Mutations in a nanobody directed at a FeoA family protein

The target was a FeoA family protein from Intrasporangium calvum, possibly a single domain of it: MNLIGLTRRSQPDTQPPAGSDHPSAPTPGSDRSPTLARHPLGSTVVLATPRLGTAAIRRLGELGLRSGTEVVILHRTAGRGRVIATGTTRIALDRATLDAWPAEVAR

The starting nanobody, numbered sequentially along its chain, was: QVKLQESGGGLVQPGESLTLSCAVSVRIDSNFVFGWYRQAPGKQREMVASIDGSGITYYLDSVKGRFTVSRDNTKNTVKLQMNSLKPEDTAIYYCNAVLLRGGRADRYWGQGTQVTVSS

A model of the two together, with the target as the first chain:
């Protein structure tokens, strides 16, 4: 019995270590890349193609967010969103968009 | 290690066309994003055109409608068709590849090919 009479079901290490949330997934190809939601804050990554409709993909590309673009994941926003940066441009993305957007660590 | 070799540059007059070609040393597939970049003397390198693994293309505004990027995965080549060339298009043109595989992105550059458009 590892309880002390309280219902705390969490361990002292309940915060996932950096990289542990995505690491169990195999990476056999680009479709298995971690999404923008799962890379550590401060990471520099290269965008793959987002899993969105073609019109959205083109509109984002016109804003400079296209496959092959290098971005930095700057910080969180409310609602589990994130701000990313490319050059001098900063764009807030909501969680749904982040989850739909594979990216790879820049070398 | 991916190697990129550009060809097809040269000296042309305004209004003429050139086709640049980029030979890729490995089999290419949908994990590659290719781009053409250019750098004029004293200027920063800029992206001119890109094409991703799904065939989606992007162009610098000043070349839209004049330049066309394409890829042929069976011949391991990427091409840039440049029509209606202007003196402002004078630059060294570089092929670029990004491989999005294996948990990382690897970026590769060719050595460049000179394009000169002068009257």
């Amino acid at each position: 019995m590892n309880l002390i009479g309280l219902t705390r079901r969490s361990q002292p290490d309940t915060q996932p270590p950096a990289g542990s949330d995505h690491p169990s997934a195999p990476t056999p190809g680009s479709d298995r890349s971690p999404t923008l939601a799962r890379h550590p804050l401060g990471s520099t990554v290269v965008l793959a193609t987002p899993r969105l409709g073609t019109a959205a993909i083109r509109r984002l590309g016109e804003l400079g967010l296209r496959s092959g673009t290098e971005v930095v994941i700057l910080h969180r926003t409310a609602g589990r969103g994130r701000v990313i940066a490319t050059g001098t441009t900063r764009i807030a993305l909501d969680r749904a968009t982040l989850d739909a957007w594979p990216a790879e660590v820049a070398r | 290690q991916v190697k990129l070799q550009e060809s097809g540059g040269g000296l042309v007059q305004p209004g003429e066309s050139l086709t640049l070609s980029c030979a890729v040393s490995v089999r290419i597939d949908s994990n590659f994003v290719f781009g053409w970049y250019r750098q004029a003397p004293g200027k920063q390198r800029e992206m001119v055109a890109s094409i991703d693994g799904s065939g989606i293309t992007y162009y610098l505004d000043s070349v839209k409608g004049r330049f066309t990027v394409s890829r042929d995965n069976t011949k391991n080549t990427v091409k840039l068709q440049m029509n209606s060339l202007k003196p402002e298009d004078t630059a060294i043109y570089y092929c670029n590849a990004v491989l999005l595989r294996g948990g990382r992105a690897d970026r590769y550059w060719g050595q460049g090919t000179q394009v000169t458009v002068s009257s």

All structures and binding effects described here are computed predictions, not measurements.

Arginine in place of Ser30, in the binder's CDR1, appeared beneficial to predicted binding. Neither side chain touched the target steadily, so the gain had no direct explanation, although binder Tyr58 acquired a hydrogen bond to the backbone of target Ile57. This variant became the running best.

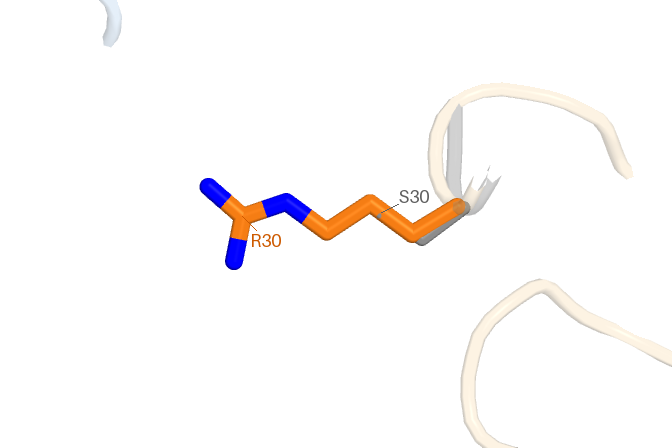
Arginine in place of Ser30, with the old side chain gray, the new orange, and no target residue (blue in close-ups) near enough to draw. The close-ups each come from a single predicted structure, whose polar contacts are dashed; a bond that most other predictions lack is treated as absent in the text.

Between the running best and a variant with isoleucine in place of Val33, also in CDR1, the better predicted binder was the variant. Valine had rested against target Ser67, whereas isoleucine also reached Gly68. Glycine leaves room beside its backbone, which the extra carbon probably filled. The mutation was kept, although binder Tyr58 lost its new hydrogen bond and Leu100 its contact with target Val46.

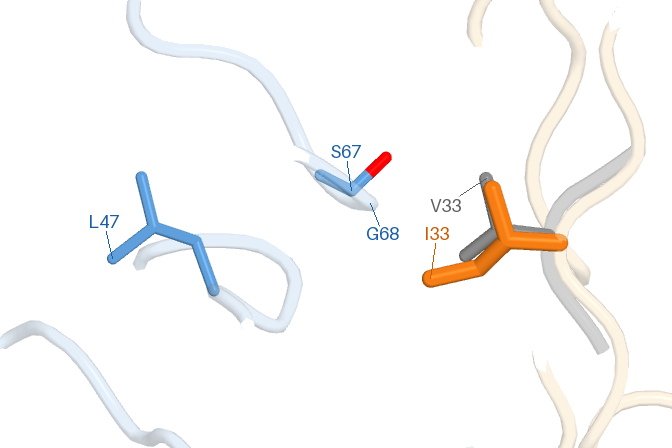
Isoleucine in place of Val33, beside target Leu47, Ser67 and Gly68.

With tryptophan in place of the binder's Ile33, predicted affinity fell sharply. No reliable bound arrangement emerged, which suggested that the space against target Ser67 and Gly68 could not hold an indole ring. Isoleucine stayed.

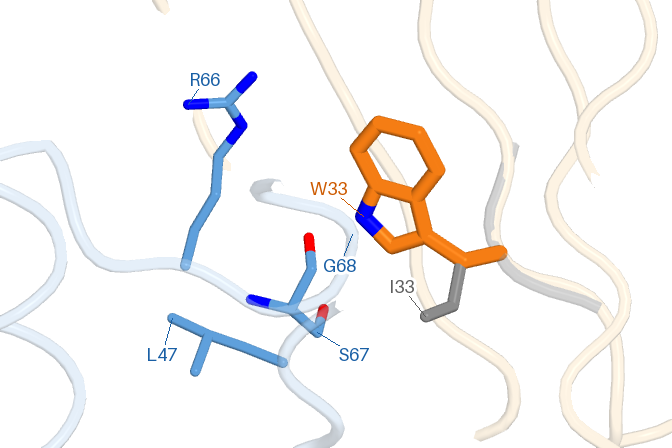
Tryptophan in place of Ile33, laid onto the earlier pose near target Arg66, Ser67 and Gly68.

Glycine in place of Arg101 and lysine in place of Arg104, both in CDR3, gave a probably better binder. The binder shifted on the target, and Gly101, unlike its predecessor, made a backbone hydrogen bond to target Glu104, as did binder Gly103. Lys104 kept its own backbone bond to that glutamate but shed the arginine's like-charge contact with target Arg107, which formed a salt bridge with binder Asp106. Glycine may have let the loop bend closer, but the two effects were not separated. Both mutations were carried forward.

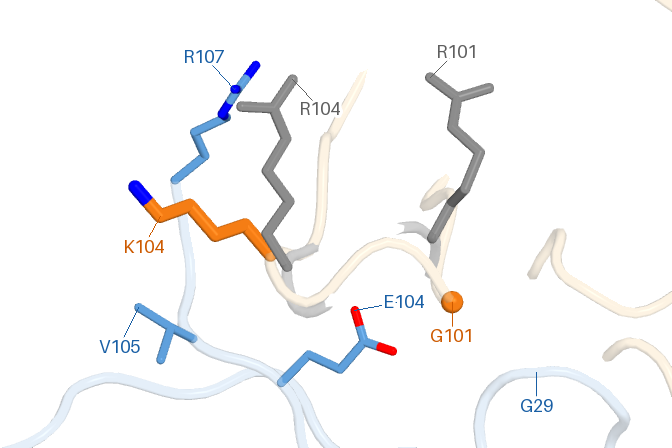
Glycine in place of Arg101 and lysine in place of Arg104, near target Glu104, Val105 and Arg107.

Tyrosine in place of Thr57 in CDR2, with aspartate in place of Ala105 and glycine in place of Asp106 in CDR3, appeared severely detrimental to predicted binding. No dependable complex was modelled. Thr57 had made no lasting contact, but Ala105 had lain against target Val46 and paired with the backbone of Val105 and Arg107, while Asp106 had supplied the salt bridge. A charge against valine was one plausible cause, and all three mutations were dropped.

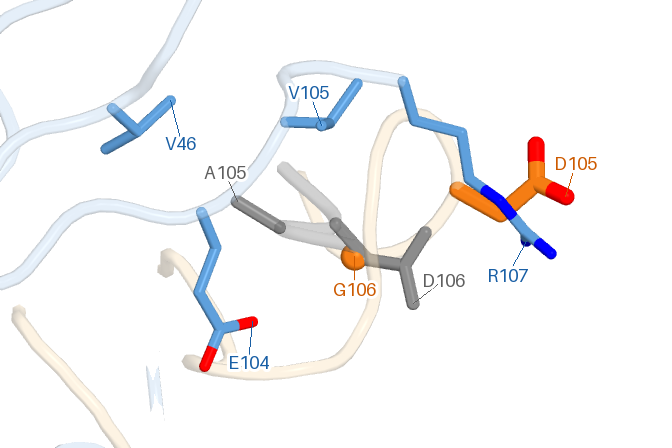
Aspartate in place of Ala105 and glycine in place of Asp106, laid onto the earlier pose near target Val46, Val105 and Arg107.

Of the running best and a variant with leucine in place of Ile33, the running best was predicted to bind far better. Leucine still touched target Ser67 but missed Gly68, and the binder moved. The two residues are isomers, so shape was the likely cause: isoleucine, like valine, branches next to the backbone, and leucine one carbon farther out.

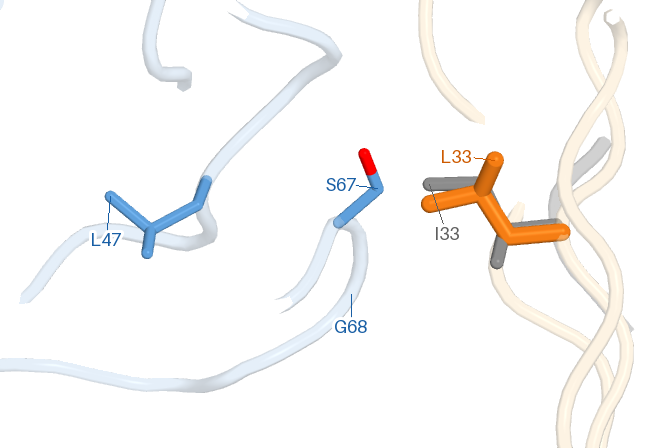
Leucine in place of Ile33, beside target Leu47, Ser67 and Gly68.

After asparagine was put in place of Asp52 in CDR2, computed affinity decreased. The amide kept the hydrogen bond to target Thr49 and added bonding and packing with Ser67, while binder Tyr58 regained its bond to target Ile57. These gains did not explain the decline. A carboxylate may simply be the stronger acceptor for a hydroxyl group, and aspartate was retained.

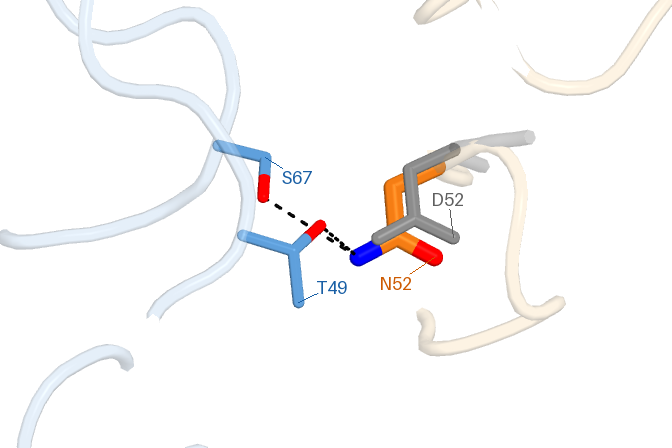
Asparagine in place of Asp52, beside target Thr49 and Ser67.

Tyrosine in place of Leu100 and aspartate in place of Gly103, in CDR3, made a probably worse binder. Tyrosine extended leucine's contacts with target Ala48 and Glu104 to Val46 and Leu47, and hydrogen-bonded to the backbone of Leu47 and Gly68. Asp103, however, lost the glycine's backbone bond to target Glu104, although binder Gly102 gained one. An acid near that glutamate may have outweighed the added contacts, but neither mutation was tested alone, and neither was kept.

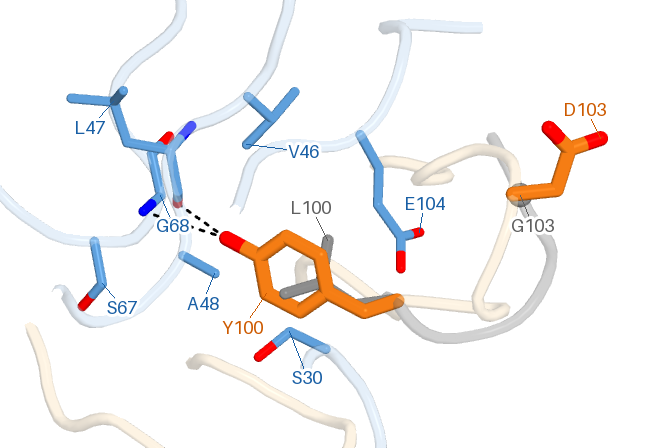
Tyrosine in place of Leu100 and aspartate in place of Gly103, near target Val46, Leu47, Ala48, Gly68 and Glu104.

Phenylalanine in place of the binder's Ala105 appeared highly detrimental to predicted binding, leaving no trustworthy model of the complex. Backbone pairing with target Val105 and Arg107 required a close approach, and a ring probably could not fit where alanine's methyl group met Val46. Alanine remained.

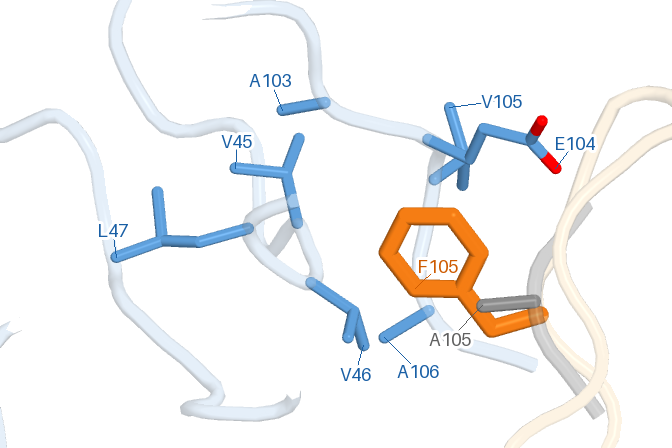
Phenylalanine in place of Ala105, laid onto the earlier pose near target Val46, Glu104 and Val105.

When the running best was compared with a variant carrying alanine in place of Ile33, histidine in place of Gly102 and phenylalanine in place of Ala105, the running best was by far the better predicted binder. The variant found no convincing placement. Alanine would be expected to leave a gap at target Ser67 and Gly68, and Gly102 had only grazed target Glu104. Since Phe105 had been disruptive alone, the other two mutations could not be judged.

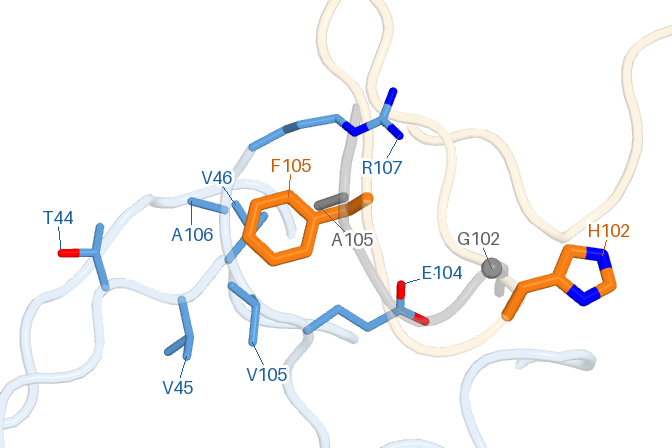
Histidine in place of Gly102 and phenylalanine in place of Ala105, laid onto the earlier pose near target Val46, Glu104 and Val105.

With alanine in place of Ser54 in CDR2, and isoleucine in place of Val98 and glutamate in place of Asp106 in CDR3, predicted affinity increased. Ile98 settled against target Val46 and Gly68, which valine had hardly reached, and binder Asp52 packed against target Ser67. Meanwhile Ala54 gave up a hydrogen bond to the backbone of target Ala25, and target Arg107 lost both its salt bridge and its backbone bond to binder Ala105. Better nonpolar packing plausibly outweighed these losses, although no mutation was isolated. All three entered the running best.

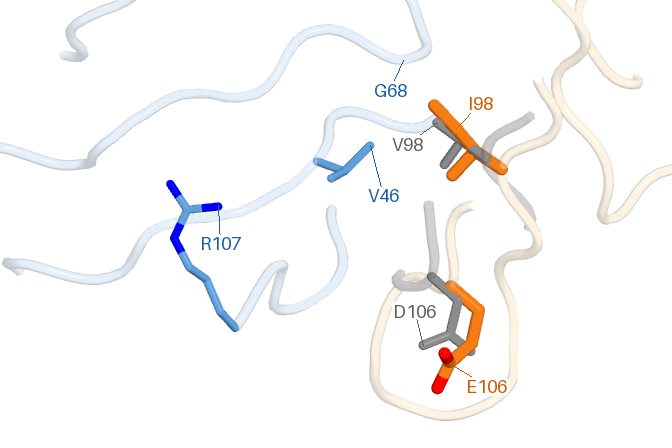
Isoleucine in place of Val98 and glutamate in place of Asp106, near target Val46, Gly68 and Arg107.

Arginine in place of Asn31 in CDR1, together with asparagine in place of Asp52, produced a probably worse binder. Arg31 lay against target Pro28, where asparagine had merely brushed Gly29 and Ser30. Asn52 kept the aspartate's hydrogen bonds to target Thr49 and Ser67 but lost its packing on Thr49. The result agreed with the earlier preference for aspartate, and both mutations were set aside.

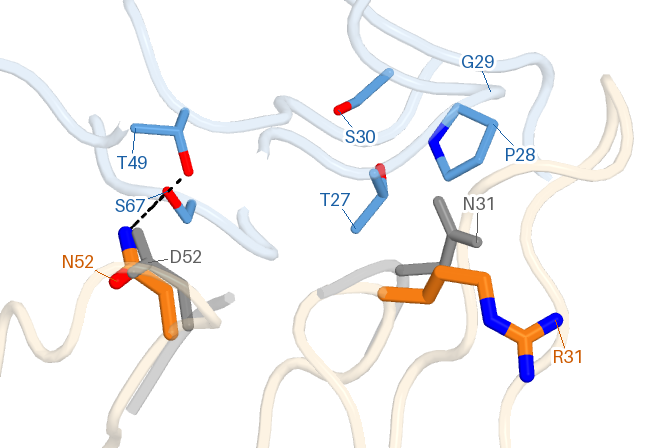
Arginine in place of Asn31 and asparagine in place of Asp52, near target Pro28, Thr49 and Ser67.

Leucine in place of Ile56 in CDR2, with asparagine in place of both Gly101 and Lys104, appeared detrimental to predicted binding. Leu56 still met target Ile57 on its helix, and Asn101 kept the backbone bond to target Glu104. Asn104 lost lysine's bond to that glutamate and its packing on target Arg107. The binder shifted, restoring the backbone bond from its Ala105 to target Arg107. The shorter residue at 104 may have loosened the loop's hold, and the running best stood.

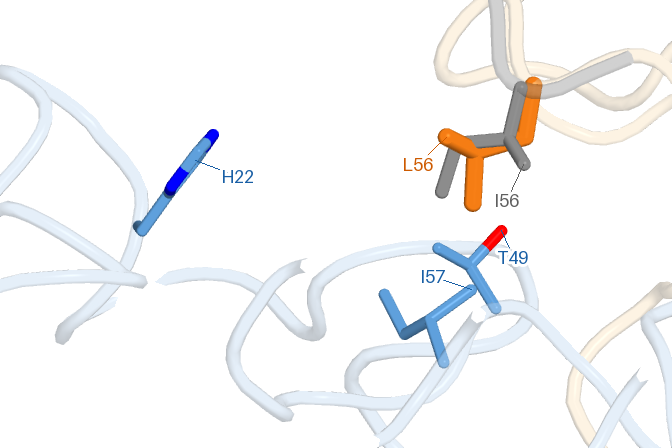
Leucine in place of Ile56, near target His22, Thr49 and Ile57.

Of the running best and a variant with arginine in place of Lys104, neither was clearly the better predicted binder. Arginine preserved the backbone bond to target Glu104 and the packing on Arg107, adding contact with Val105, while binder Asn31 and Leu100 picked up contacts with target Ser30. Either long, basic side chain seemed to serve, hinting that the earlier paired gain owed more to Gly101. Lysine was retained.

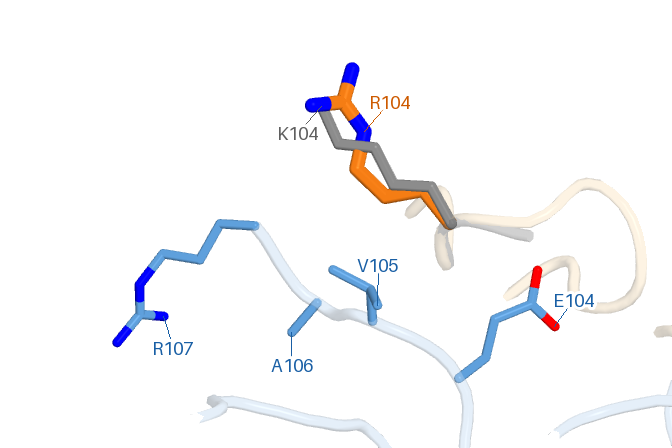
Arginine in place of Lys104, beside target Glu104, Val105 and Arg107.

Following leucine in place of Ile56 and aspartate in place of Gly101, modelled affinity decreased. Leucine again preserved the contact with target Ile57. Asp101 kept the backbone bond to target Glu104 but brought a like charge close to it, a possible source of repulsion. Binder Gly103 lost its bond to that glutamate and Ile33 its contact with target Gly68, although Glu106 gained a salt bridge to target Arg107. Neither mutation was adopted.

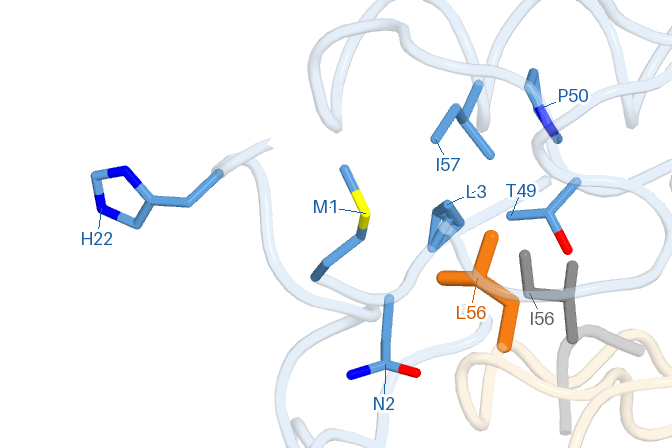
Leucine in place of Ile56, near target Thr49, Pro50 and Ile57.

Histidine in place of both Asp52 and Leu100, with asparagine in place of Lys104, gave a binder predicted to be much worse, with no credible bound structure. The mutations replaced the carboxylate at target Thr49 and Ser67, the aliphatic contact on Ala48, and the long chain against Arg107. Their separate costs could not be resolved, and the variant was discarded.

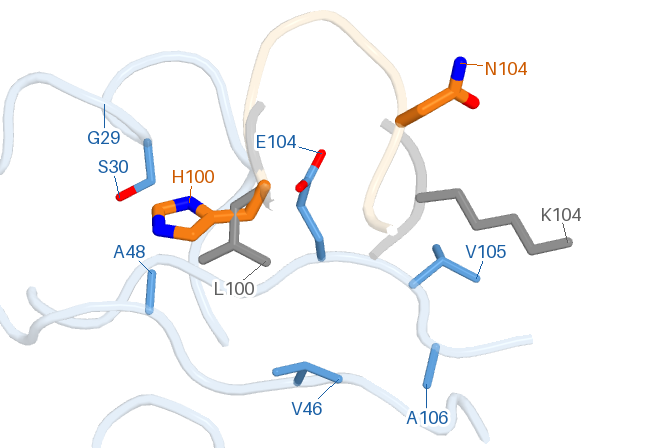
Histidine in place of Leu100 and asparagine in place of Lys104, laid onto the earlier pose near target Val46, Ala48 and Glu104.

Alanine in place of the binder's Gly101 appeared detrimental to predicted binding. The backbone bond to target Glu104 disappeared, and binder Ile33 lost contact with target Gly68, although Leu100 regained target Val46. Because variants with asparagine or aspartate here had kept that bond and still declined, glycine's value probably lay more broadly in the loop shapes it allowed. Glycine stayed.

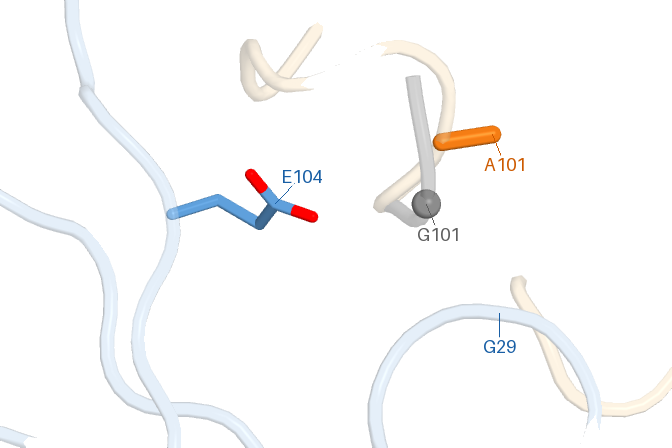
Alanine in place of Gly101, near target Gly29 and Glu104.

The best design overall carried Arg30, Ile33, Ala54, Ile98, Gly101, Lys104 and Glu106. It had a confidently modelled interface and was predicted to bind far better than the starting nanobody. Its sequence was: QVKLQESGGGLVQPGESLTLSCAVSVRIDRNFIFGWYRQAPGKQREMVASIDGAGITYYLDSVKGRFTVSRDNTKNTVKLQMNSLKPEDTAIYYCNAILLGGGKAERYWGQGTQVTVSS

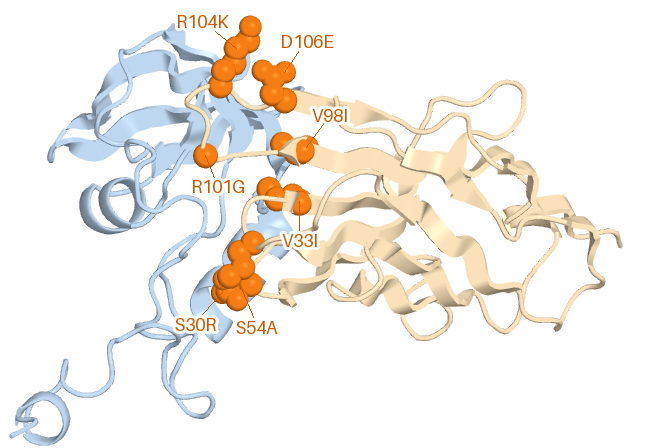
The final complex, with the target pale blue, the binder pale orange and the side chains that differ from the start as orange spheres.

The predictions favored a binder with closely fitted aliphatic side chains: Ile33 against target Ser67 and Gly68, Ile98 against Val46 and Gly68, Leu100 against Ala48, and a small Ala105 against Val46, its backbone paired with target Val105. They also favored a CDR3 that offered backbone hydrogen bonds to target Glu104, with glycine at binder positions 101 and 103 and lysine or arginine at 104. Binder position 52 did best as aspartate, facing target Thr49 and Ser67. Binder Met47 and Tyr58 on target Arg66, and Ile56 on target Ile57, completed the interface, while a salt bridge to target Arg107 seemed dispensable.

The predictions disfavored tryptophan or leucine at binder position 33, phenylalanine at 105, asparagine at 52 and even a methyl group at 101. Acidic residues at 101, 103 or 105 and asparagine at 104 were also suspect, although they were tested only in combinations. Added contacts alone did not ensure better predicted binding.